# Nanobody mutants against an RNA 2',3'-cyclic phosphodiesterase

The binder covers a largely β-strand surface of the RNA 2',3'-cyclic phosphodiesterase from Nitrososphaerota. Aromatic side chains lie among arginines there, beside a loop containing proline and glycine. The binder is a 120-residue nanobody (VHH). All structures and binding outcomes here come from prediction rather than measurement.

Target sequence: MGESRMKRELIRTFIAVDFDNPAIVSKVQDVQRELINSGIAMKPVEPQNLHVTLWFLGEIDQGRLNLVLENAGKVVFKPFDLKVEGVGYFPGGSRINVIWLGIKDPENGLKNILDQLLKKLTKLGFRYDERGFTPHLTIGRVKFIRDKQSAIQKLNKLRDLYFGEQHVDSFKVKKSTLTSRGPIYTDLLVVRAEGV

Starting binder: EVQLVESGGGVVQPGRSLRLSCAASGFTLSDYEMHWVRQAPGKGLEWIGNIDKDGSTNYNPSLKSLVTISRDDSTNTLYLQMNSLRAEDTAIYYCARIYDDGIDFFFDYWGKGTLVTVSS

Computed backbone of the complex, before any changes:
């Protein structure tokens, strides 16, 4: 009897922390509107897509995804708070492609999660960029700017703006599906902190 | 299996020129926005410039007159031409690929880097 071999689909996978504190979300939306009204034509990140990526795993097959799910589920951590502070842009200078918020990890909660993931996943052949981890929260993708000097001055005025604290009691393994209207993120696993 | 391999670094005298190469495998360079960044000893990363899918380039204003980015699609190789090198140009030079899904925008793959030392 012949066995039909199914084609393996690749799953675009990343590990992230979501940002859903209503006060932070509201302030992000205020800043998005302020920047758009000032002449920065950008696509704002929708509230349900606000996140910080810990590790982008790329397109992996189901077998490798199962290894990620199993090992990420073994991460143990206590709840912690992140400070959301500062507005910046990437790549820099006079080029503004994305606008992001700075993330401070004073309790090393993100670092602790990432260190555990590194120990578990790198021995399984998953690659991580060794140049360090600088967490950030993207809030908008810039399409064009009519007056770059005015935009840079506006962004500099927001450089030290404080958005609040995000309580973190879980992290997630997510799937990204690209559509004509942007990505759709689906939670594949929720890893909860102790006592949650 | 995406790989980026930089080469062409070494010790050079001030005032000289140097061309760095970045050989790409596992993807087609012209399908992606590609960047050059550098890291001087004890300092953070400094953005040098990029080349978009359509071949247009943008540069850090402080380096604009000193650098040129180009790409050869037939060899899948990215280049960084640097002129009038100075001691402050001593750094590890990386090529990097952009991930862009319309929300996230970051470097998803980096080369190992190539060291350039400008010394008299």
């Amino acid at each position: 009897m012949g066995e039909s071999r199914m084609k393996r689909e690749l799953i675009r996978t990343f590990i992230a922390v979501d940002f859903d504190n209503p006060a932070i979300v509201s302030k992000v939306q205020d800043v998005q509107r302020e920047l758009i009204n000032s002449g920065i034509a950008m696509k704002p990140v929708e509230p349900q897509n606000l996140h910080v990526t810990l590790w982008f795993l790329g397109e992996i097959d189901q077998g490798r995804l199962n290894l990620v799910l199993e090992n990420a589920g073994k991460v143990v951590f206590k709840p912690f708070d992140l400070k959301v502070e500062g507005v910046g842009y990437f790549p820099g200078g006079s080029r503004i492609n994305v606008i992001w918020l700075g993330i401070k990890d004073p309790e090393n909660g993100l670092k602790n999660i990432l260190d555990q993931l590194l120990k578990k996943l790198t021995k399984l052949g998953f690659r991580y960029d060794e140049r360090g981890f600088t967490p950030h929260l993207t809030i908008g993708r810039v399409k064009f700017i009519r007056d770059k000097q005015s935009a840079i001055q506006k962004l500099n005025k927001l450089r030290d703006l404080y958005f609040g604290e995000q309580h973190v009691d879980s992290f997630k393994v997510k799937k990204s599906t690209l559509t004509s209207r942007g990505p759709i993120y689906t939670d594949l696993l929720v890893v909860r902190a102790e006592g949650v | 299996e995406v790989q980026l391999v930089e080469s062409g670094g070494g010790v050079v005298q001030p005032g000289r020129s140097l061309r760095l190469s970045c050989a790409a495998s596992g993807f087609t360079l012209s399908d992606y926005e590609m960047h050059w960044v550098r890291q001087a000893p004890g300092k953070g990363l400094e953005w040098i410039g990029n080349i978009d899918k359509d071949g247009s380039t943008n540069y850090n204003p402080s380096l604009k007159s000193l650098v040129t980015i180009s790409r050869d699609d037939s060899t899948n190789t990215l280049y960084l031409q640097m002129n009038s090198l100075r001691a402050e140009d001593t750094a590890i030079y990386y090529c990097a690929r952009i991930y862009d899904d319309g929300i996230d925008f970051f470097f998803d793959y980096w080369g190992k880097g190539t060291l350039v030392t400008v010394s008299s």

Numbering is sequential along each chain and follows no antibody scheme. At the start, CDR3 lies across the strands, CDR1 and CDR2 meet target Pro91 and Arg95, and the framework reaches target Arg131. Mutations are always in the binder, and each mutant is built on and compared with the parent, the best design so far.

## 1. p.Phe106Leu

Binder Phe106, in CDR3, rests against target Phe56. According to the model, p.Phe106Leu likely diminishes binding, and the parent stays. The mutant cannot be placed reliably, so its contacts are unknown. Leucine may be a poor substitute for ring-to-ring packing.

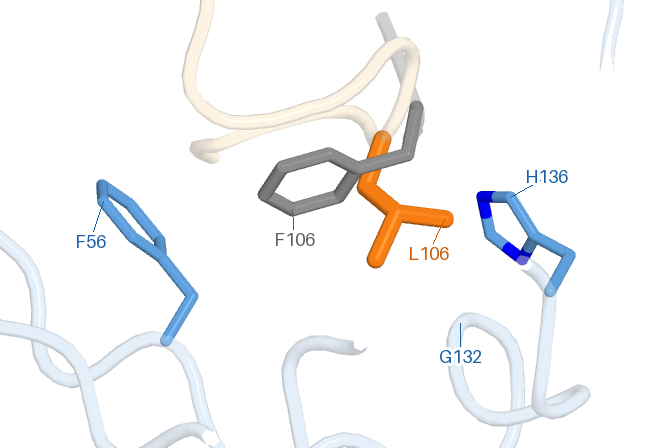
Close-up of p.Phe106Leu, with the old side chain gray, the new one orange, and target Phe56, Gly132 and His136 blue. Dashes in these pictures mark polar contacts in a single prediction; only those that persist from model to model count as bonds in the text.

## 2. p.Tyr99Phe

Binder Tyr99, in CDR3, lies against target Arg12 and Phe56. Predicted binding under p.Tyr99Phe is probably impaired, and the mutation is set aside. No dependable pose emerges, so any role for the missing hydroxyl remains a guess.

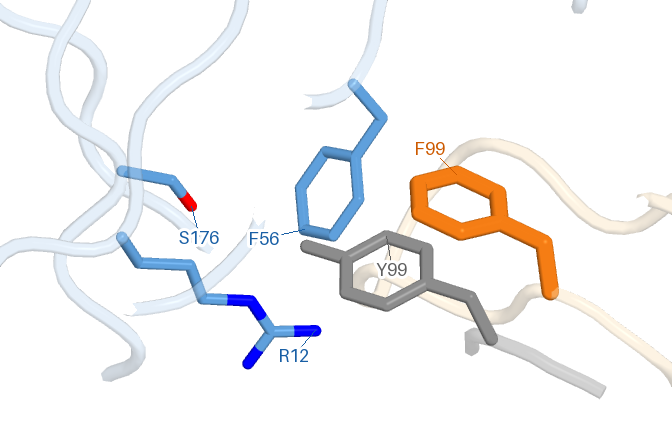
The p.Tyr99Phe site with target Arg12, Phe56 and Ser176.

## 3. p.Ile103Val/p.Phe105Tyr

In CDR3, Ile103 contacts target Val45, Asn49, Pro183 and Tyr185, while Phe105 contacts target Phe90, Asn97, Val98 and Arg141. After p.Ile103Val/p.Phe105Tyr, the binder shows a predicted gain in affinity and becomes the parent.

The valine retains target Val45 and Pro183. The tyrosine keeps the old ring's packing and adds a hydrogen bond to target Asn97. That bond may help, but neither mutation is tested alone.

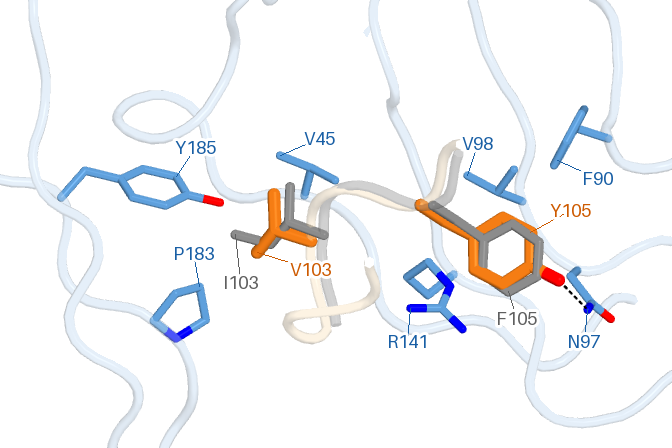
The p.Ile103Val/p.Phe105Tyr sites among target Val45, Phe90, Asn97, Val98 and Pro183.

## 4. p.Ile98Trp

Binder Ile98, in CDR3, only grazes target Phe90. Should the binder carry p.Ile98Trp, its affinity is expected to fall sharply, so isoleucine stays. The model finds no trustworthy arrangement for the complex. Possibly the bulky indole does not fit at the base of CDR3.

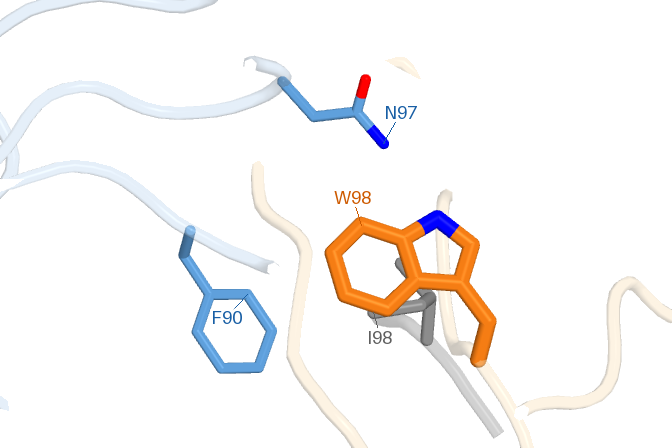
The p.Ile98Trp site beside target Phe90 and Asn97.

## 5. p.Asp104Phe

Binder Asp104, in CDR3, hydrogen-bonds to target His51. From what the model says, p.Asp104Phe likely enhances binding greatly, and this mutant becomes the parent.

The new ring settles against target Phe14 and Phe56, which suggests that this patch suits an aromatic group better than a carboxylate that is costly to bury. Elsewhere, binder Asn58 trades its hydrogen bond to target Arg95 for bonds to the backbone of target Gly92 and Ser94, and binder Trp47 gains target Gly93.

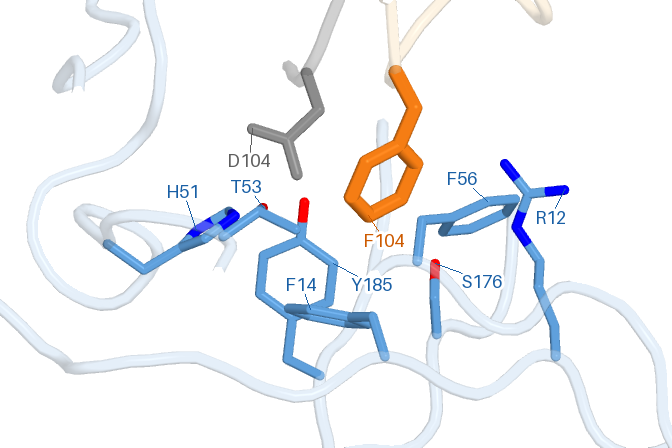
The p.Asp104Phe site with target Phe14, His51, Thr53 and Phe56.

## 6. p.Tyr99Phe/p.Tyr109Asp

In CDR3, Tyr99 touches target Phe56, and Tyr109 both lies against and hydrogen-bonds to target Arg127. Modelled binding under p.Tyr99Phe/p.Tyr109Asp is impaired, and both tyrosines stay.

The phenylalanine still meets target Phe56, and the aspartate forms a salt bridge with target Arg127. The charge pair may not repay the lost ring packing, though the change at binder position 99 could also be responsible.

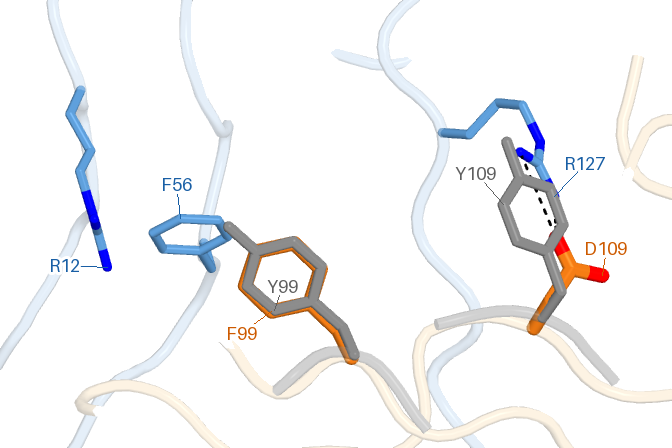
The p.Tyr99Phe/p.Tyr109Asp sites with target Arg12, Phe56 and Arg127.

## 7. p.Asn58Gln/p.Gly102Glu

CDR2 Asn58 hydrogen-bonds to the backbone of target Gly92 and Ser94 and to that serine's side chain, and leans on target Arg95. The backbone of CDR3 Gly102 bonds to target Arg141. After p.Asn58Gln/p.Gly102Glu, the binder shows a large computed loss in affinity, and the parent stands.

The glutamine keeps the side-chain bond and the packing but loses the bonds to the target backbone. The glutamate hardly reaches target Arg141. A longer amide probably fits the target loop poorly, although either mutation could account for the loss.

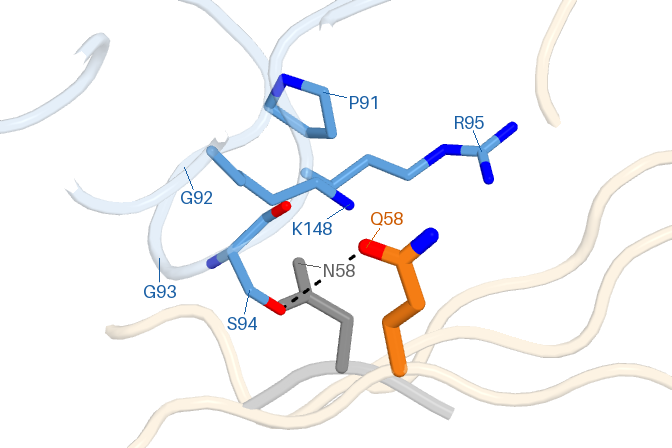
The p.Asn58Gln site along target Pro91, Gly92, Gly93, Ser94 and Arg95.

## 8. p.Asp52Phe

Binder Asp52, in CDR2, forms a salt bridge with target Arg95. Should the binder carry p.Asp52Phe, its affinity is predicted to rise, and the mutation is carried forward.

The ring lies against target Pro91 and Arg95, and binder Asn50 also meets that proline. Covering proline and the arginine's aliphatic stem seems worth more than the charge pair. Farther off, binder Phe104 gains target Arg12, while binder Gly102 loses its bond to target Arg141.

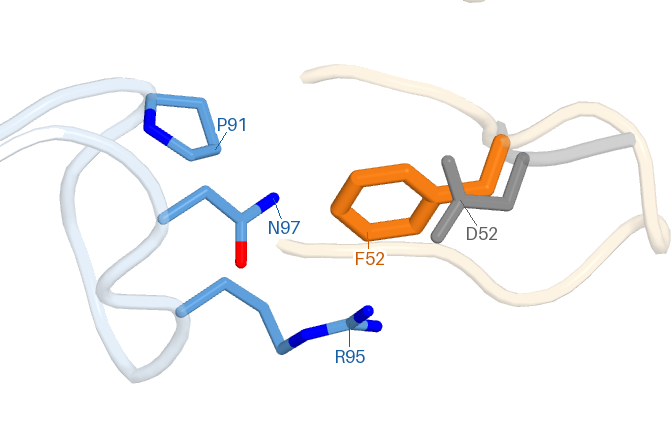
The p.Asp52Phe site with target Pro91, Arg95 and Asn97.

## 9. p.Gly102Arg/p.Phe104Leu

In CDR3, Gly102 now only brushes target Arg141, while Phe104 sits against target Arg12, Phe14 and Phe56. By the model's account, p.Gly102Arg/p.Phe104Leu likely diminishes binding severely, and neither mutation is kept.

The arginine makes scant contact with like-charged target Arg141. The leucine touches target Phe56 and Tyr185 but misses Arg12 and Phe14. Lost aromatic packing and lost glycine flexibility may both contribute.

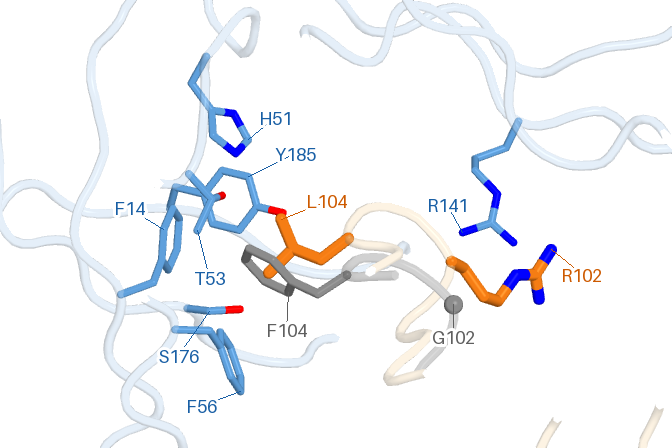
The p.Gly102Arg/p.Phe104Leu sites with target Phe14, Phe56, Arg141 and Tyr185.

## 10. p.Phe104Gly

This mutation removes only the CDR3 side chain that lies against target Arg12, Phe14 and Phe56. Predicted binding under p.Phe104Gly is heavily impaired, so the parent stays.

Glycine holds no stable target contact, and a new backbone hydrogen bond from binder Tyr105 to target His136 does not compensate. The ring appears to be an anchor, though glycine may also loosen the loop.

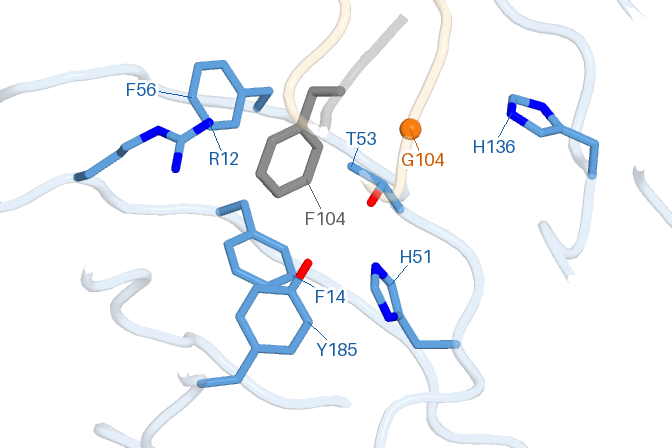
The p.Phe104Gly site with target Arg12, Phe14, Phe56 and His136.

## 11. p.Gly102Tyr/p.Tyr105Gln

In CDR3, Gly102 skims target Arg141, and Tyr105 rests on target Phe90 and Val98. After p.Gly102Tyr/p.Tyr105Gln, the binder shows a large predicted loss in affinity, and the pair is dropped.

The pose shifts. The new tyrosine contacts target Lys43, Arg141 and Pro183, and the glutamine lies against target His136 and bonds to its backbone. Binder Trp47 loses target Gly92 and Gly93, and binder Asn50 loses target Pro91. The new contacts apparently cost the binder its seating on that loop, though which mutation drives this is unresolved.

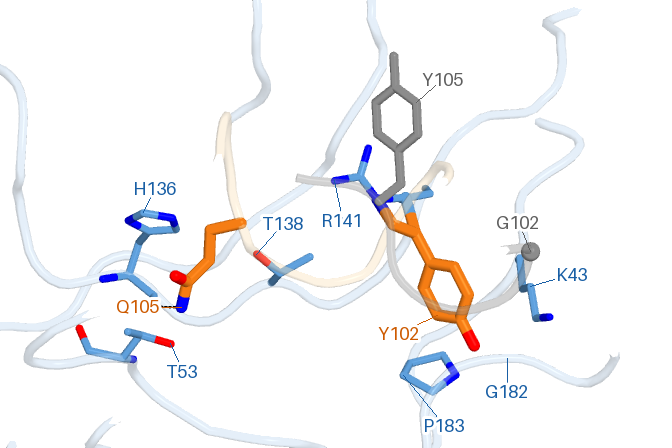
The p.Gly102Tyr/p.Tyr105Gln sites, with the old binder laid onto the new pose, near target Lys43, His136, Arg141 and Pro183.

## 12. p.Tyr99Asn/p.Tyr109Phe

In CDR3, Tyr99 contacts target Phe56, and Tyr109 holds target Arg127 through packing and a hydrogen bond. Should the binder carry p.Tyr99Asn/p.Tyr109Phe, its affinity is expected to fall, leaving the parent unchanged.

The asparagine has no lasting target contact, and the phenylalanine keeps the packing without the bond. Either the missing ring or the missing hydroxyl could explain the decline.

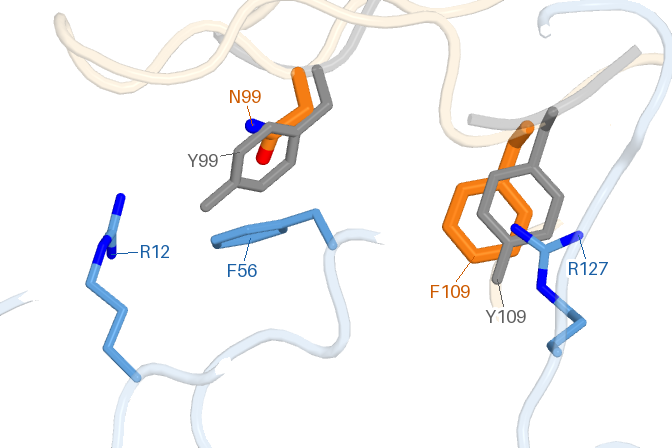
The p.Tyr99Asn/p.Tyr109Phe sites with target Arg12, Phe56 and Arg127.

## 13. p.Phe52Glu/p.Val103Ile

CDR2 Phe52 covers target Pro91 and Arg95, and CDR3 Val103 touches target Pro183. The model indicates that p.Phe52Glu/p.Val103Ile likely weakens binding greatly, and the parent is retained.

The isoleucine still touches target Pro183. The glutamate forms a salt bridge with target Arg95, but the ring's packing is gone, as are binder Asn58's bonds to the target backbone. Together with mutant 8, this suggests a preference for a ring over an acid at position 52, without excluding a cost from isoleucine.

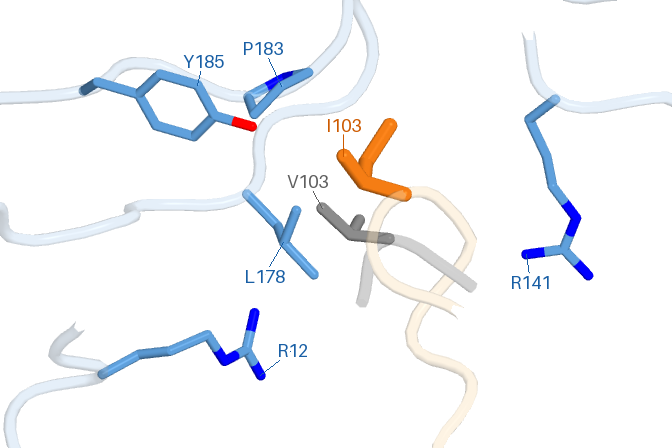
The p.Val103Ile site with target Leu178, Pro183 and Tyr185.

## 14. p.Ser56Glu

Binder Ser56, in CDR2, has only marginal contact with target Arg95. Computed binding under p.Ser56Glu is essentially preserved, and the parent keeps serine. The glutamate forms a salt bridge with that arginine, but the cost of shedding water may cancel the attraction.

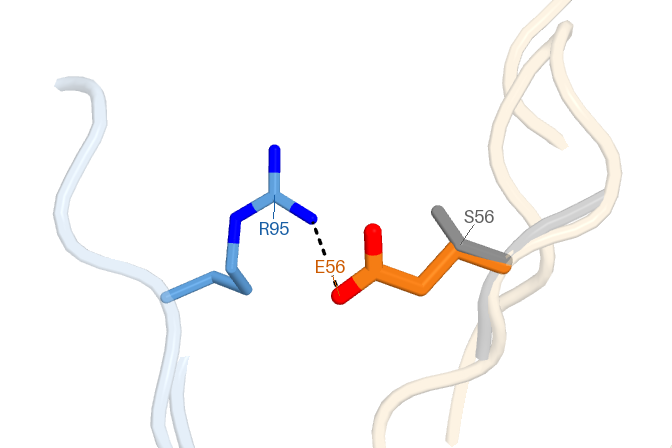
The p.Ser56Glu site beside target Arg95.

## 15. p.Asn58Thr

Binder Asn58, in CDR2, hydrogen-bonds to target Gly92 and Ser94 and leans on target Arg95. After p.Asn58Thr, the binder shows a steep loss in modelled affinity, so asparagine stays.

Threonine scarcely reaches those residues, and binder Trp47 and Asn50 lose contacts with the same loop. With glutamine also missing the backbone bonds in mutant 7, the site appears to need both asparagine's amide and its length.

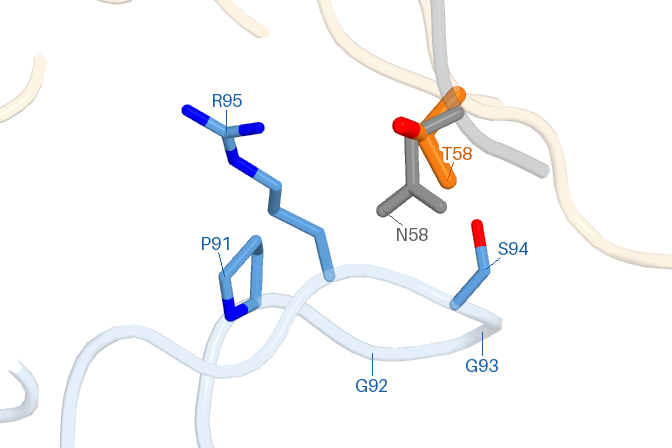
The p.Asn58Thr site along target Pro91, Gly92, Gly93, Ser94 and Arg95.

## 16. p.Tyr59Trp

Binder Tyr59, in CDR2, makes glancing contact with target Gly93. Should the binder carry p.Tyr59Trp, its affinity is predicted to hold about steady, and the parent stays. Tryptophan's contact is just as slight, so the extra ring surface probably goes unused.

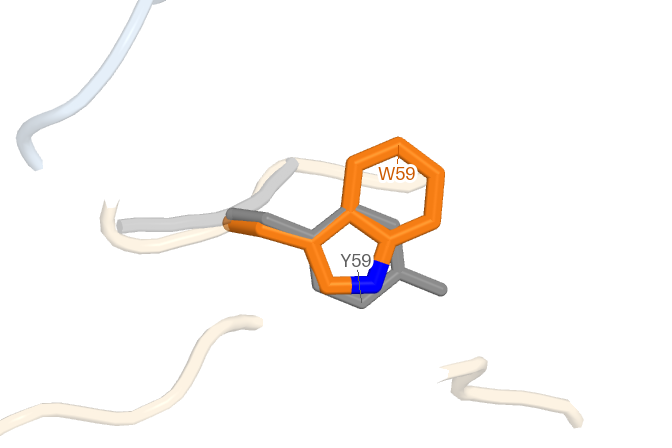
The p.Tyr59Trp site, with no target residue close enough to be drawn.

## 17. p.Gly102Gln/p.Phe104Gln

In CDR3, Gly102 grazes target Arg141, and Phe104 lies against target Arg12, Phe14 and Phe56. From what the model says, p.Gly102Gln/p.Phe104Gln likely diminishes binding, and neither mutation is adopted.

Binder Gln102 only brushes target Lys43 and Arg141. Binder Gln104 contacts target Phe14, His51 and Tyr185 and hydrogen-bonds to target Thr53, while binder Asp101 loses its salt bridge with target Arg12. The amide may partly replace the ring, but the effects of the two mutations cannot be separated.

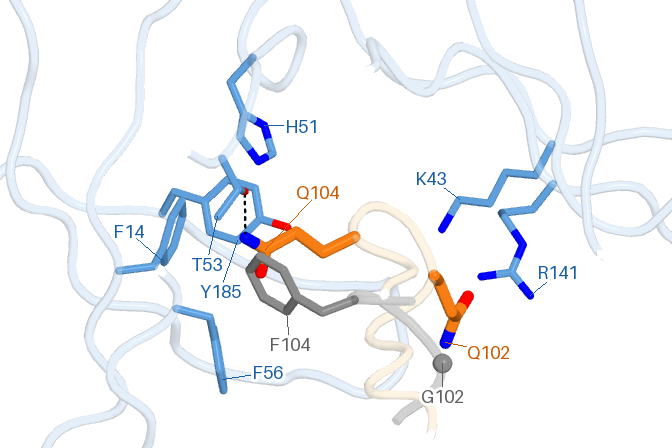
The p.Gly102Gln/p.Phe104Gln sites with target Phe14, Lys43, His51, Thr53, Arg141 and Tyr185.

## The best design and what the target favors

The best design is mutant 8, which carries p.Asp52Phe/p.Ile103Val/p.Asp104Phe/p.Phe105Tyr relative to the start. It is predicted to bind far better than the starting binder, and its interface is modelled with confidence.

Final binder: EVQLVESGGGVVQPGRSLRLSCAASGFTLSDYEMHWVRQAPGKGLEWIGNIFKDGSTNYNPSLKSLVTISRDDSTNTLYLQMNSLRAEDTAIYYCARIYDDGVFYFFDYWGKGTLVTVSS

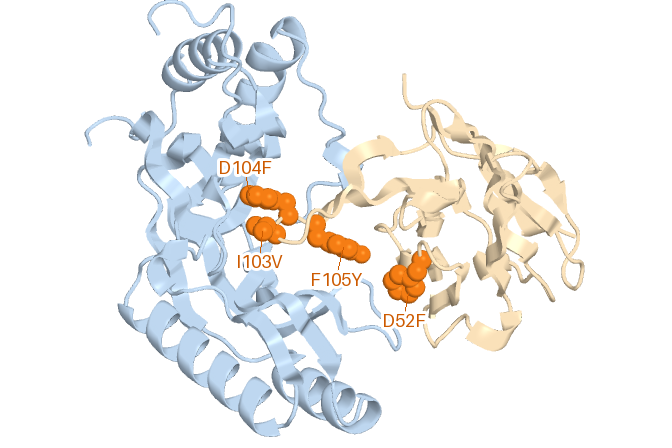
The whole final complex, with the target pale blue, the binder pale orange, and side chains that differ from the start as orange spheres.

The predictions favor phenylalanine at binder position 104, against target Arg12, Phe14 and Phe56, and at binder position 52, against target Pro91 and Arg95. They also favor asparagine at binder position 58, bonded to the backbone of target Gly92 and Ser94. Single mutations support each of these choices.

Around them, the predictions favor keeping binder Phe106 and probably Tyr99 on target Phe56. Binder Val103 on target Pro183, binder Tyr105 on target Phe90 and Val98, and binder Tyr109 on target Arg127 have support only from paired mutations. The same holds for keeping binder Gly102.

The modelled results argue against tryptophan at binder position 98, against replacing the asparagine at 58, and against stripping rings from the interface. Although the target surface is rich in arginine, no mutant that introduces an acid improves predicted binding, even when a salt bridge forms. What the predictions favor here is aromatic packing and hydrogen bonds of well-matched reach.